Reading a Minibinder's Interface with a Bacterial DUF3846 Protein

The target is a bacterial protein containing DUF3846, a domain of unknown function. Its site spans strands, loops and helical turns, and mixes acidic side chains with aromatic and aliphatic ones.

The target sequence is: MSKYCKYIIIKDNELKILKTKRMTDLVKRELGVFDYRDYLFEEDLSIYLLVKDLSIYDDDTTIIYRGYLNDCDGVFNGTVIFTKMDELGYVSLSNNDVDLILKHLCKLPNGLFEMRYSIDNTYQSFDC

The starting binder, a helical miniprotein of 90 residues, is: PRKRYRKLSEAEMEQELLDVAKLIKAVLEDHGKTDAAAQQQDAIDFLRRTGNVRQSFHRARDVAPNLRDLDDPRLPEIREALRRLRQNLQ

Here is the predicted structure of the unmutated complex.
């Protein structure tokens, strides 16, 4: 755990690209000790979206998504973290991984982020 | 394409997680990583006490980075089990 891991965090309607040597502690501090969900964002690159397991009713919406996993529209509430993982733990997002994630996100006028996939392919650039 | 695993029941996931957590602990002990092995025992104890597979999986995954640079023939089995459990917990 001595290497820096790059991650993306969306919190309080702000997106930040940050690094930490203590990714496990970061996730526990932001999302709660061991009580969070991993959603698959990009399978071939092993990129995941982490969010609290039970988004409580008073957490504000952070991301609206369309056509993510199972072709369902939905929301993610509270703090959201994008990270890369292999079977043995967190690995750093590359600059290309960050670019891919940002390409699928669009900040809306109300401060929320919109995330989309194309029905015709795996990824879609947002027009925002 | 990534391997797809069959859906495990809660009981099956609990048993697989227990088995892989014990295997992780054994590898860590055999390689002198006694603090990490103790941490893995805490994850085993939590799973047995609570039956909470998701939180216990995250506890075991927190220990798993200690395996990354080890040369051990059990690592492929550990990686496969952790991959299967993550997919089932999606």

All the structures and binding effects here are computed, and none is measured. Every replacement is in the binder, and each mutant is built from and compared with the reference, the best design so far.

Q: Are Asp71Asn and Gln90Leu together favourable or unfavourable for binding?

A: Favourable, by prediction. At the binder's end, Gln90 hydrogen-bonds to the backbone of target Leu40, whereas Leu90 rests against target Asp38 and Tyr48. Nonpolar contact with that ring may outweigh the lost bond and another lost between binder His58 and the target's Tyr36 backbone. Position 71 makes no lasting contact either way, though its change of charge could contribute. Both replacements enter the reference.

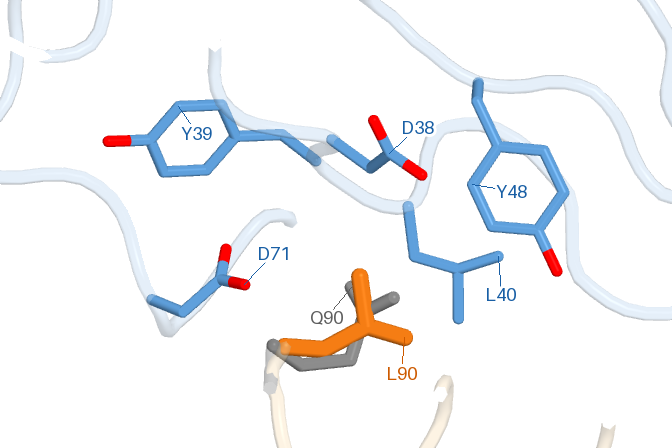
Gln90Leu near target Asp38, Leu40 and Tyr48, with the old side chain gray, the new one orange and target residues blue. Throughout, dashed lines are the polar contacts of just the one model drawn; only those that persist from model to model count as bonds in the text.

Q: What are Gln55His, Ala64Met and Arg86Tyr likely to do to binding?

A: Likely diminish it greatly, so the reference stands. Gln55 and Ala64, in helix 3, touch target Phe34 and Leu88 respectively. Arg86, in helix 4, lies against target Tyr48 and hydrogen-bonds to the target's Asp86 backbone. The mutant has no reliable placement, so crowding by methionine and loss of the arginine remain only possibilities.

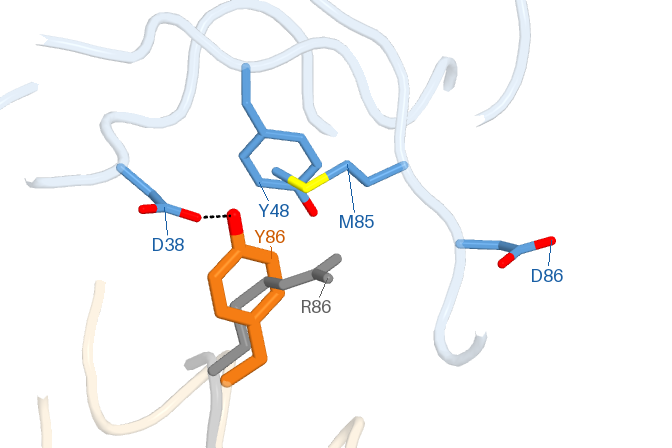
Arg86Tyr near target Asp38, Tyr48, Met85 and Asp86.

Q: Would Lys3Ile, Arg54Lys and Arg79Ser hurt how the binder sticks?

A: Yes, they are predicted to hurt badly. Lys3 only grazes target Glu43, and Arg54 lies against target Arg37. Arg79, in helix 4, covers target Leu88 and forms a salt bridge with target Glu87. Serine has neither that reach nor that charge, which makes it a suspect, but the mutant's position is too uncertain to check.

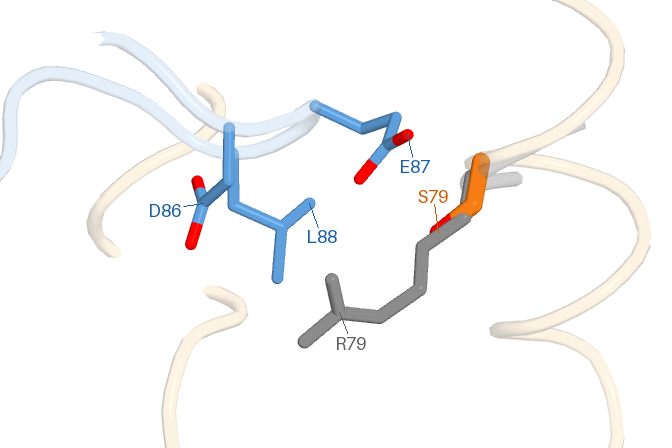
Arg79Ser near target Asp86, Glu87 and Leu88.

Q: What is the likely effect of Arg54Ala, His58Leu and Arg59Tyr?

A: Likely a large loss in binding. These helix 3 positions originally meet target Arg37, Phe34 and Tyr36, and none of the new side chains holds a steady contact. Binder Arg79 and Arg86 gain salt bridges to target Asp86 and Asp38, apparently too little compensation. Removing the like-charge pairing of binder Arg54 with target Arg37 looks attractive, yet brings no net benefit here.

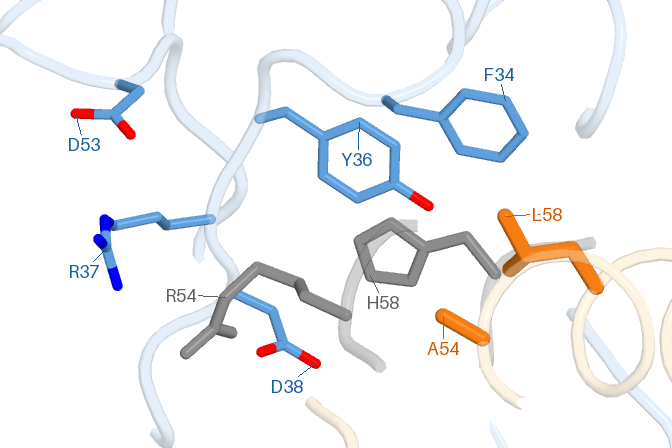
His58Leu and Arg54Ala near target Phe34, Tyr36 and Arg37.

Q: Does the mutant with His58Thr, Arg59Ile and Pro65Trp bind better than the reference?

A: No, it is predicted to be a poorer binder. Where Pro65 touches target Leu88, Trp65 meets target Gly89 and hydrogen-bonds to the backbone at Leu88 and Tyr90. Ile59 stays on target Phe34, but Thr58 leaves that ring and scarcely reaches target Tyr36. Binder Asp62 also loses its salt bridge to target Lys28. These losses may outweigh the gains at the loop.

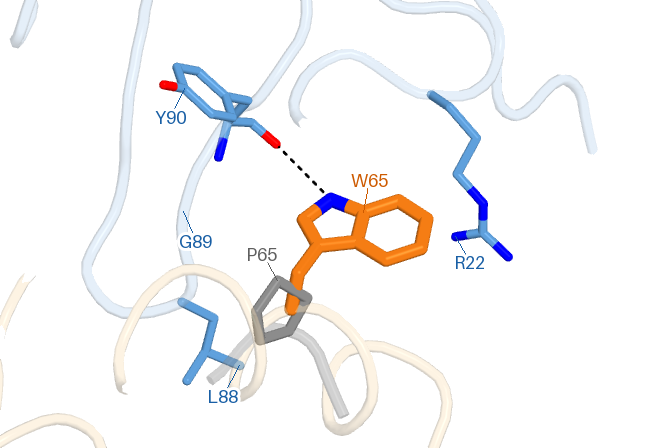
Pro65Trp near target Leu88, Gly89 and Tyr90.

Q: If Arg61Lys and Leu67Met were the only differences, would binding remain the same?

A: Yes, it is expected to stay about the same, and neither is kept. In helix 3, Lys61 preserves arginine's salt bridge to target Asp38 and contact with target Met85, but not its hydrogen bond to target Tyr36. Met67 touches target Leu88 less than leucine does, while binder His58 regains its bond to the Tyr36 backbone. The small changes may cancel.

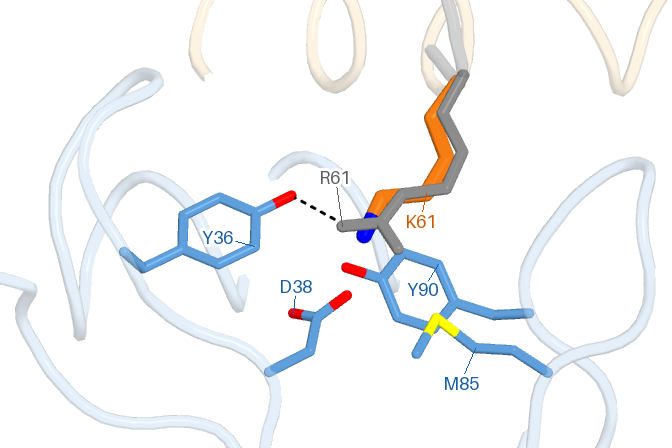
Arg61Lys near target Tyr36, Asp38 and Met85.

Q: Are Arg2Lys, His31Asn and Pro76Lys favourable or unfavourable?

A: Neither; they look neutral in the prediction, and the reference is unchanged. Arg2, in the opening loop, rests on target Glu43, while Lys2 just brushes target Asp44. Positions 31 and 76, in helices 1 and 4, make no lasting contact before or after. Keeping a positive charge near the acidic pair may suffice.

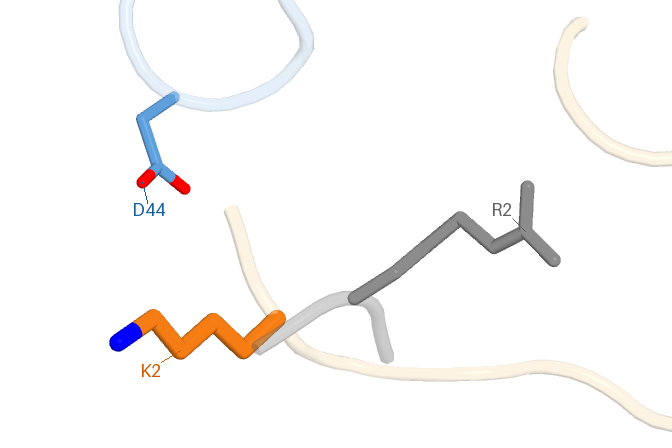
Arg2Lys near target Asp44, with the old binder laid onto the new pose.

Q: What are Arg2His and Leu82Asp likely to do to binding?

A: Likely diminish it sharply. Arg2 touches target Glu43, and Leu82, in helix 4, touches target Glu87. Histidine is mostly uncharged, and aspartate would put a negative charge beside a glutamate. Repulsion is a reasonable guess, but no dependable complex emerges to support it.

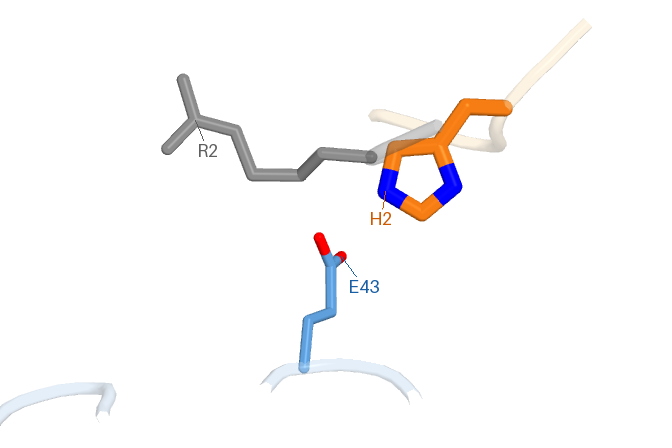
Arg2His near target Glu43, with the mutant laid onto the earlier design's pose.

Q: Would Arg54Gln and His58Trp hurt binding?

A: Yes, they are predicted to hurt a great deal. Gln54 gives up arginine's contact with target Arg37. Trp58 touches target Phe34 but, unlike histidine, not Tyr36, and binder Asp62 comes off Phe34. Perhaps the large, rigid ring fits this aromatic patch poorly, although the loss of Arg54 could matter as much.

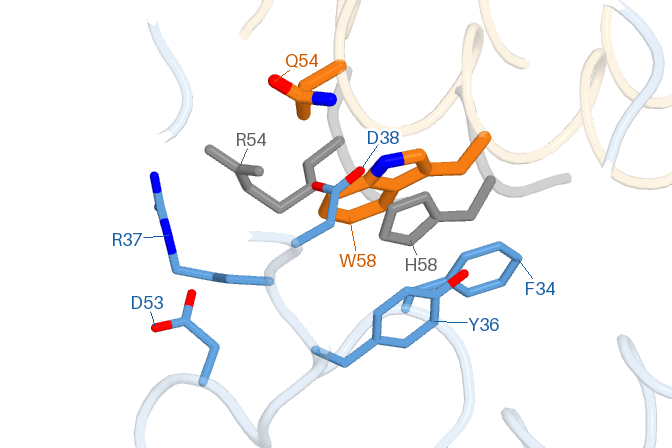
His58Trp and Arg54Gln near target Phe34, Tyr36 and Arg37.

Q: What is the likely effect of Asp62Trp, Leu82Arg and Arg86Leu?

A: Likely a steep loss in binding. In helix 3, Trp62 spreads over target Thr24, Lys28, Val33 and Phe34, but cannot make aspartate's salt bridge with Lys28. Arg82 adds a hydrogen bond to the target's Glu87 backbone. Leu86 stays on target Tyr48 but loses the bond to the target's Asp86 backbone. Broader contact seems a poor substitute for these particular polar pairings.

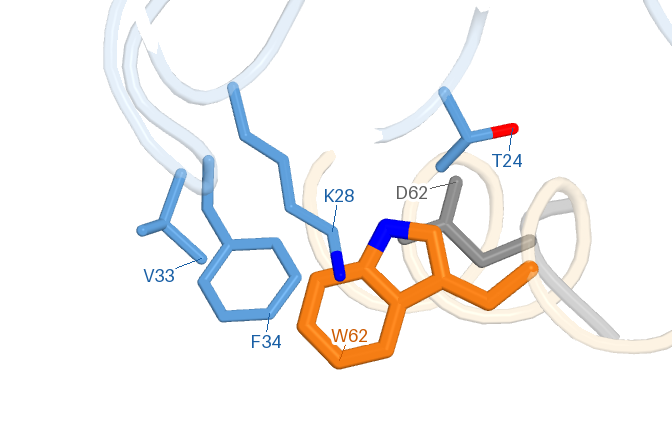
Asp62Trp near target Thr24, Lys28, Val33 and Phe34.

Q: Is the version with Arg59Lys and Asp62Ile a better binder than the reference?

A: No, it is modelled as a far poorer one. Both positions still touch target Phe34, but Ile62 loses target Thr24 and the salt bridge to Lys28. The binder shifts, and its Arg61 lets go of target Tyr36 and Met85. This suggests that Asp62 helps position helix 3, though Arg59Lys may share the blame.

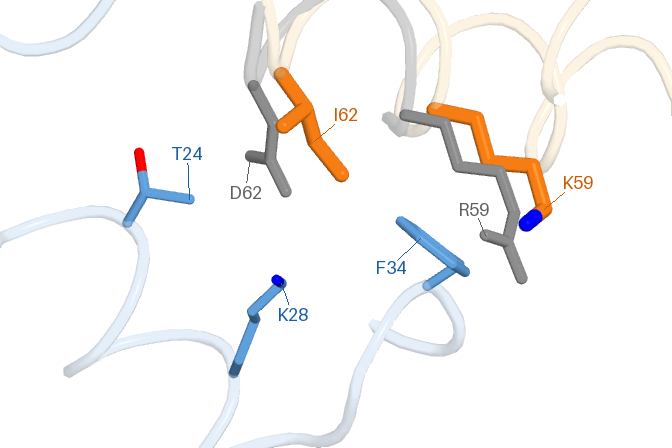
Asp62Ile and Arg59Lys near target Thr24, Lys28 and Phe34.

Q: With Arg2Lys, His58Met and Arg61Phe as the only differences, would binding remain the same?

A: No, it is predicted to increase, and all three enter the reference. Lys2 stays on target Glu43, and flexible Met58 keeps both target Phe34 and Tyr36. Phe61 gives up arginine's polar bonds to target Tyr36 and Asp38, and lies against target Met85, Gly89 and Tyr90, a plausible seat for a nonpolar ring. Binder Arg86 now pairs with Asp38 in place of its backbone bond, and binder Gln55 hydrogen-bonds to the Phe34 backbone. Since Arg2Lys also appears in a neutral mutant, the helix 3 pair is the likelier source, but neither is tested alone.

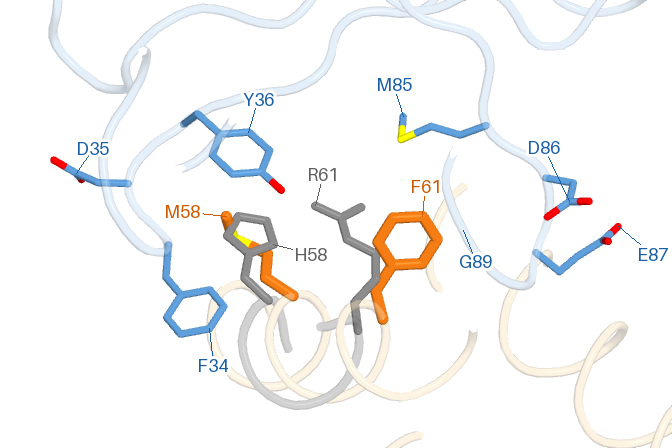
Arg61Phe and His58Met near target Phe34, Tyr36, Met85 and Gly89.

Q: Are Arg59Met and Arg83Asn favourable or unfavourable?

A: Strongly unfavourable, as computed. Met59 fails to hold arginine's contact with target Phe34. Asn83, in helix 4, still touches target Glu87 but has no charge for the salt bridge. Binder Phe61 also loses target Tyr90. New hydrogen bonds from binder Arg54 to the target's Phe34 and Tyr36 backbone apparently cannot compensate.

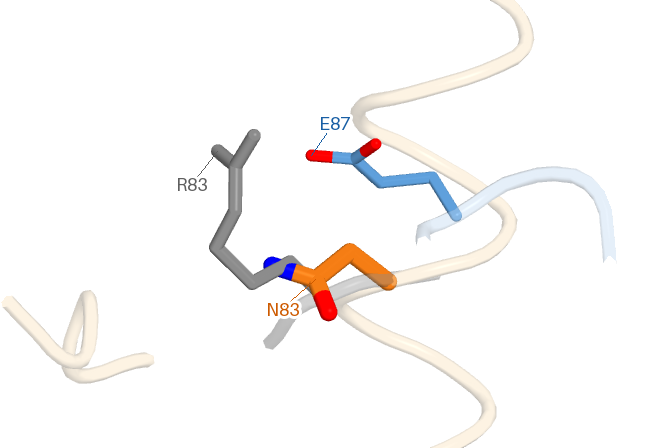
Arg83Asn beside target Glu87.

Q: What are Arg4Tyr, Arg54Gln and Arg59Met likely to do to binding?

A: Likely diminish it considerably. In the opening loop, Tyr4 trades a salt bridge with target Glu43 for a glancing touch, and Gln54 hardly reaches target Arg37. Met59 does stay on target Phe34 this time, but binder Leu90 leaves target Tyr48. Removing three arginines may also weaken the overall attraction to this acidic site.

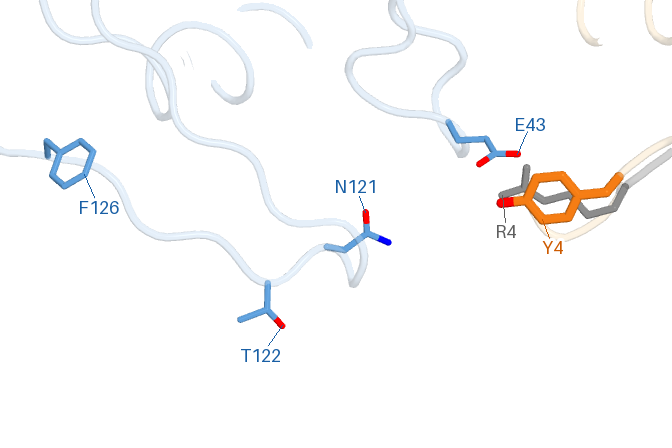
Arg4Tyr near target Glu43 and Phe126.

Q: Would Arg4Tyr, Arg83Lys and Arg86Glu hurt binding?

A: Yes, they are predicted to hurt severely. The original arginines form salt bridges with target Glu43, Glu87 and Asp38, respectively. Lysine keeps the charge, tyrosine removes it, and glutamate reverses it next to an aspartate. That reversal could repel, but the mutant has no trustworthy placement to show it.

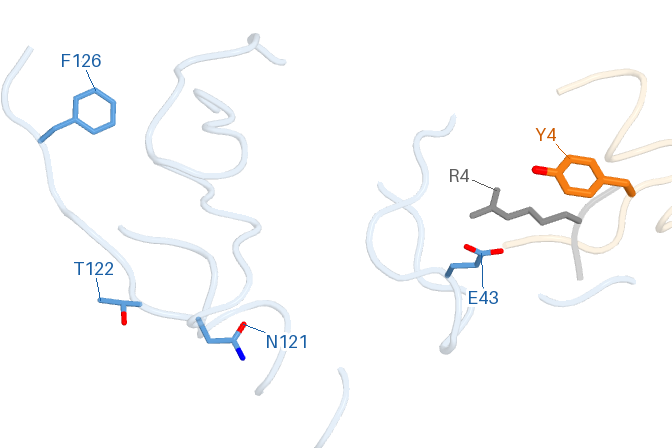
Arg4Tyr near target Glu43, Asn121, Thr122 and Phe126.

Q: What is the likely effect of Arg54Lys, Arg68Tyr and Arg86Phe?

A: Likely a major loss in binding. Arg54 lies on target Arg37. Arg68, in the loop after helix 3, pairs with target Asp86 and holds target Leu88 by packing and a backbone hydrogen bond. Arg86 pairs with target Asp38 beside Tyr48 and Met85. Aromatic rings cannot supply those salt bridges, a possible cause, though the new contacts are unresolved.

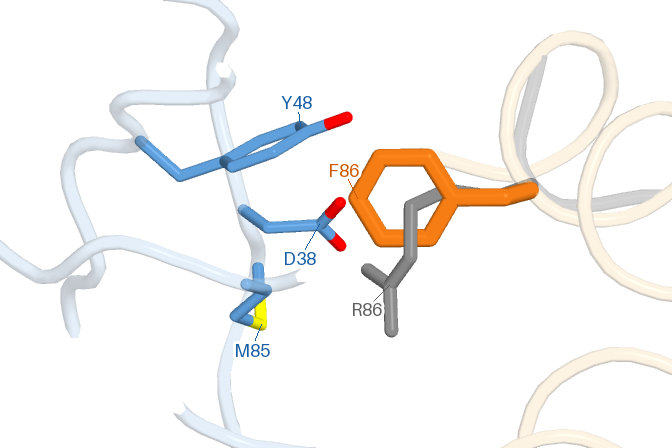
Arg86Phe near target Asp38, Tyr48 and Met85, with the mutant laid onto the earlier design's pose.

Q: Does the mutant with Arg54Gln, Phe61Thr and Arg68Tyr outdo the reference?

A: No, it is predicted to bind far more poorly. Threonine is probably too short to span target Met85, Gly89 and Tyr90 as Phe61 does. The contacts of binder Arg54 with target Arg37 and binder Arg68 with target Asp86 are also at stake. With no convincing complex, these effects cannot be separated.

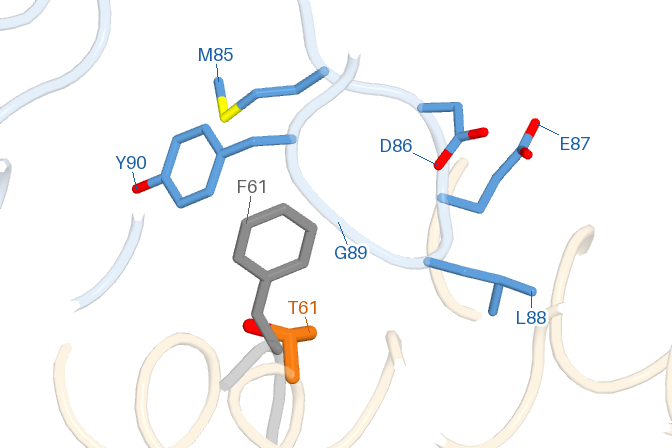
Phe61Thr near target Met85, Gly89 and Tyr90, with the mutant laid onto the earlier design's pose.

Q: If only Met58Phe, Phe61Tyr and Asp62Ser differed, would binding remain the same?

A: No, it is expected to fall steeply. Phe58 keeps target Tyr36 but loses Phe34. Tyr61 leaves target Tyr90, while adding hydrogen bonds to the target backbone at Asp86 and Gly89. Ser62 loses both target Phe34 and the salt bridge to Lys28. The losses around Phe34 and Lys28 may dominate, so tyrosine itself cannot be judged.

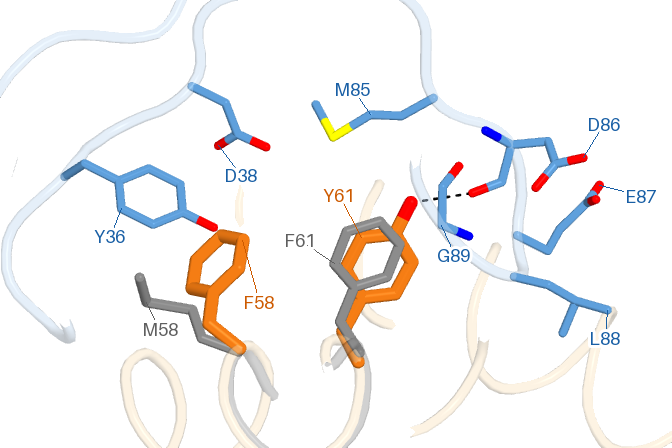
Phe61Tyr and Met58Phe near target Tyr36, Met85, Asp86 and Gly89.

Q: Are Arg59Val, Arg68Asn and Arg83Tyr favourable or unfavourable?

A: Very unfavourable, in the prediction. The arginines reach target Phe34, Asp86 and Glu87, respectively, the latter two through salt bridges. All the replacements are uncharged, and valine and asparagine are much shorter. Lost charge and reach are plausible causes, but the mutant cannot be placed with confidence.

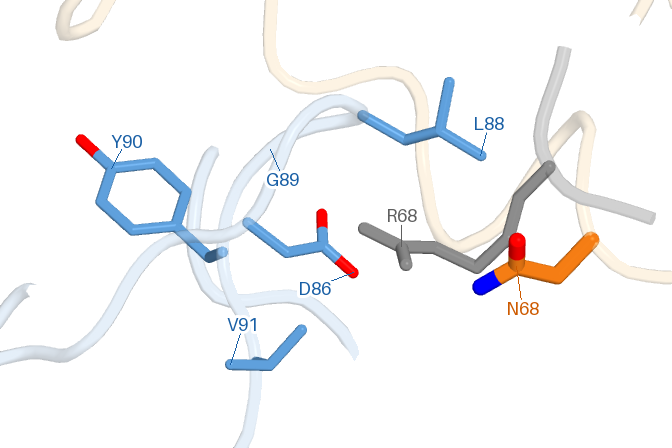
Arg68Asn near target Asp86, Leu88 and Gly89.

The best design overall carries Arg2Lys, His58Met, Arg61Phe, Asp71Asn and Gln90Leu. It is predicted to bind far better than the starting binder, with a confidently modelled interface.

Its sequence is: PKKRYRKLSEAEMEQELLDVAKLIKAVLEDHGKTDAAAQQQDAIDFLRRTGNVRQSFMRAFDVAPNLRDLNDPRLPEIREALRRLRQNLL

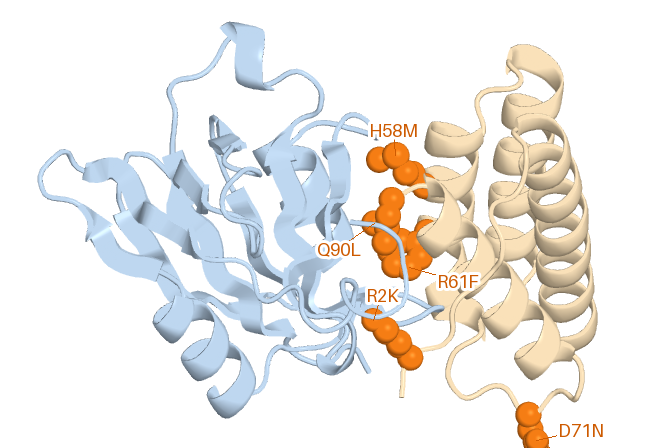
The final complex, with the target pale blue, the binder pale orange and side chains that differ from the start as orange spheres.

What does this target want from a binder? Every mutant combines replacements, so individual preferences are inferences. The predictions favour positive charges facing its acids: binder Arg4 at target Glu43, Arg68 at Asp86, Arg79 and Arg83 at Glu87, and Arg86 at Asp38. They also favour binder Asp62 opposite target Lys28, while binder position 2 accepts arginine or lysine.

Among those charges, they favour well-fitted nonpolar side chains: binder Met58 across target Phe34 and Tyr36, Phe61 against Met85, Gly89 and Tyr90, and Leu90 against Tyr48. Binder Ala64, Pro65 and Leu67 cover target Leu88, and binder Leu82 rests on target Glu87.

The predictions discourage trading the salt bridges at binder positions 4, 62, 68, 79, 83 and 86 for bulk, putting acids beside the target's acids, and placing large rings at binder position 58. Binder Arg54 and Arg59 also seem best retained, since every mutant that changes either fares worse, even though Arg54 sits beside a like charge.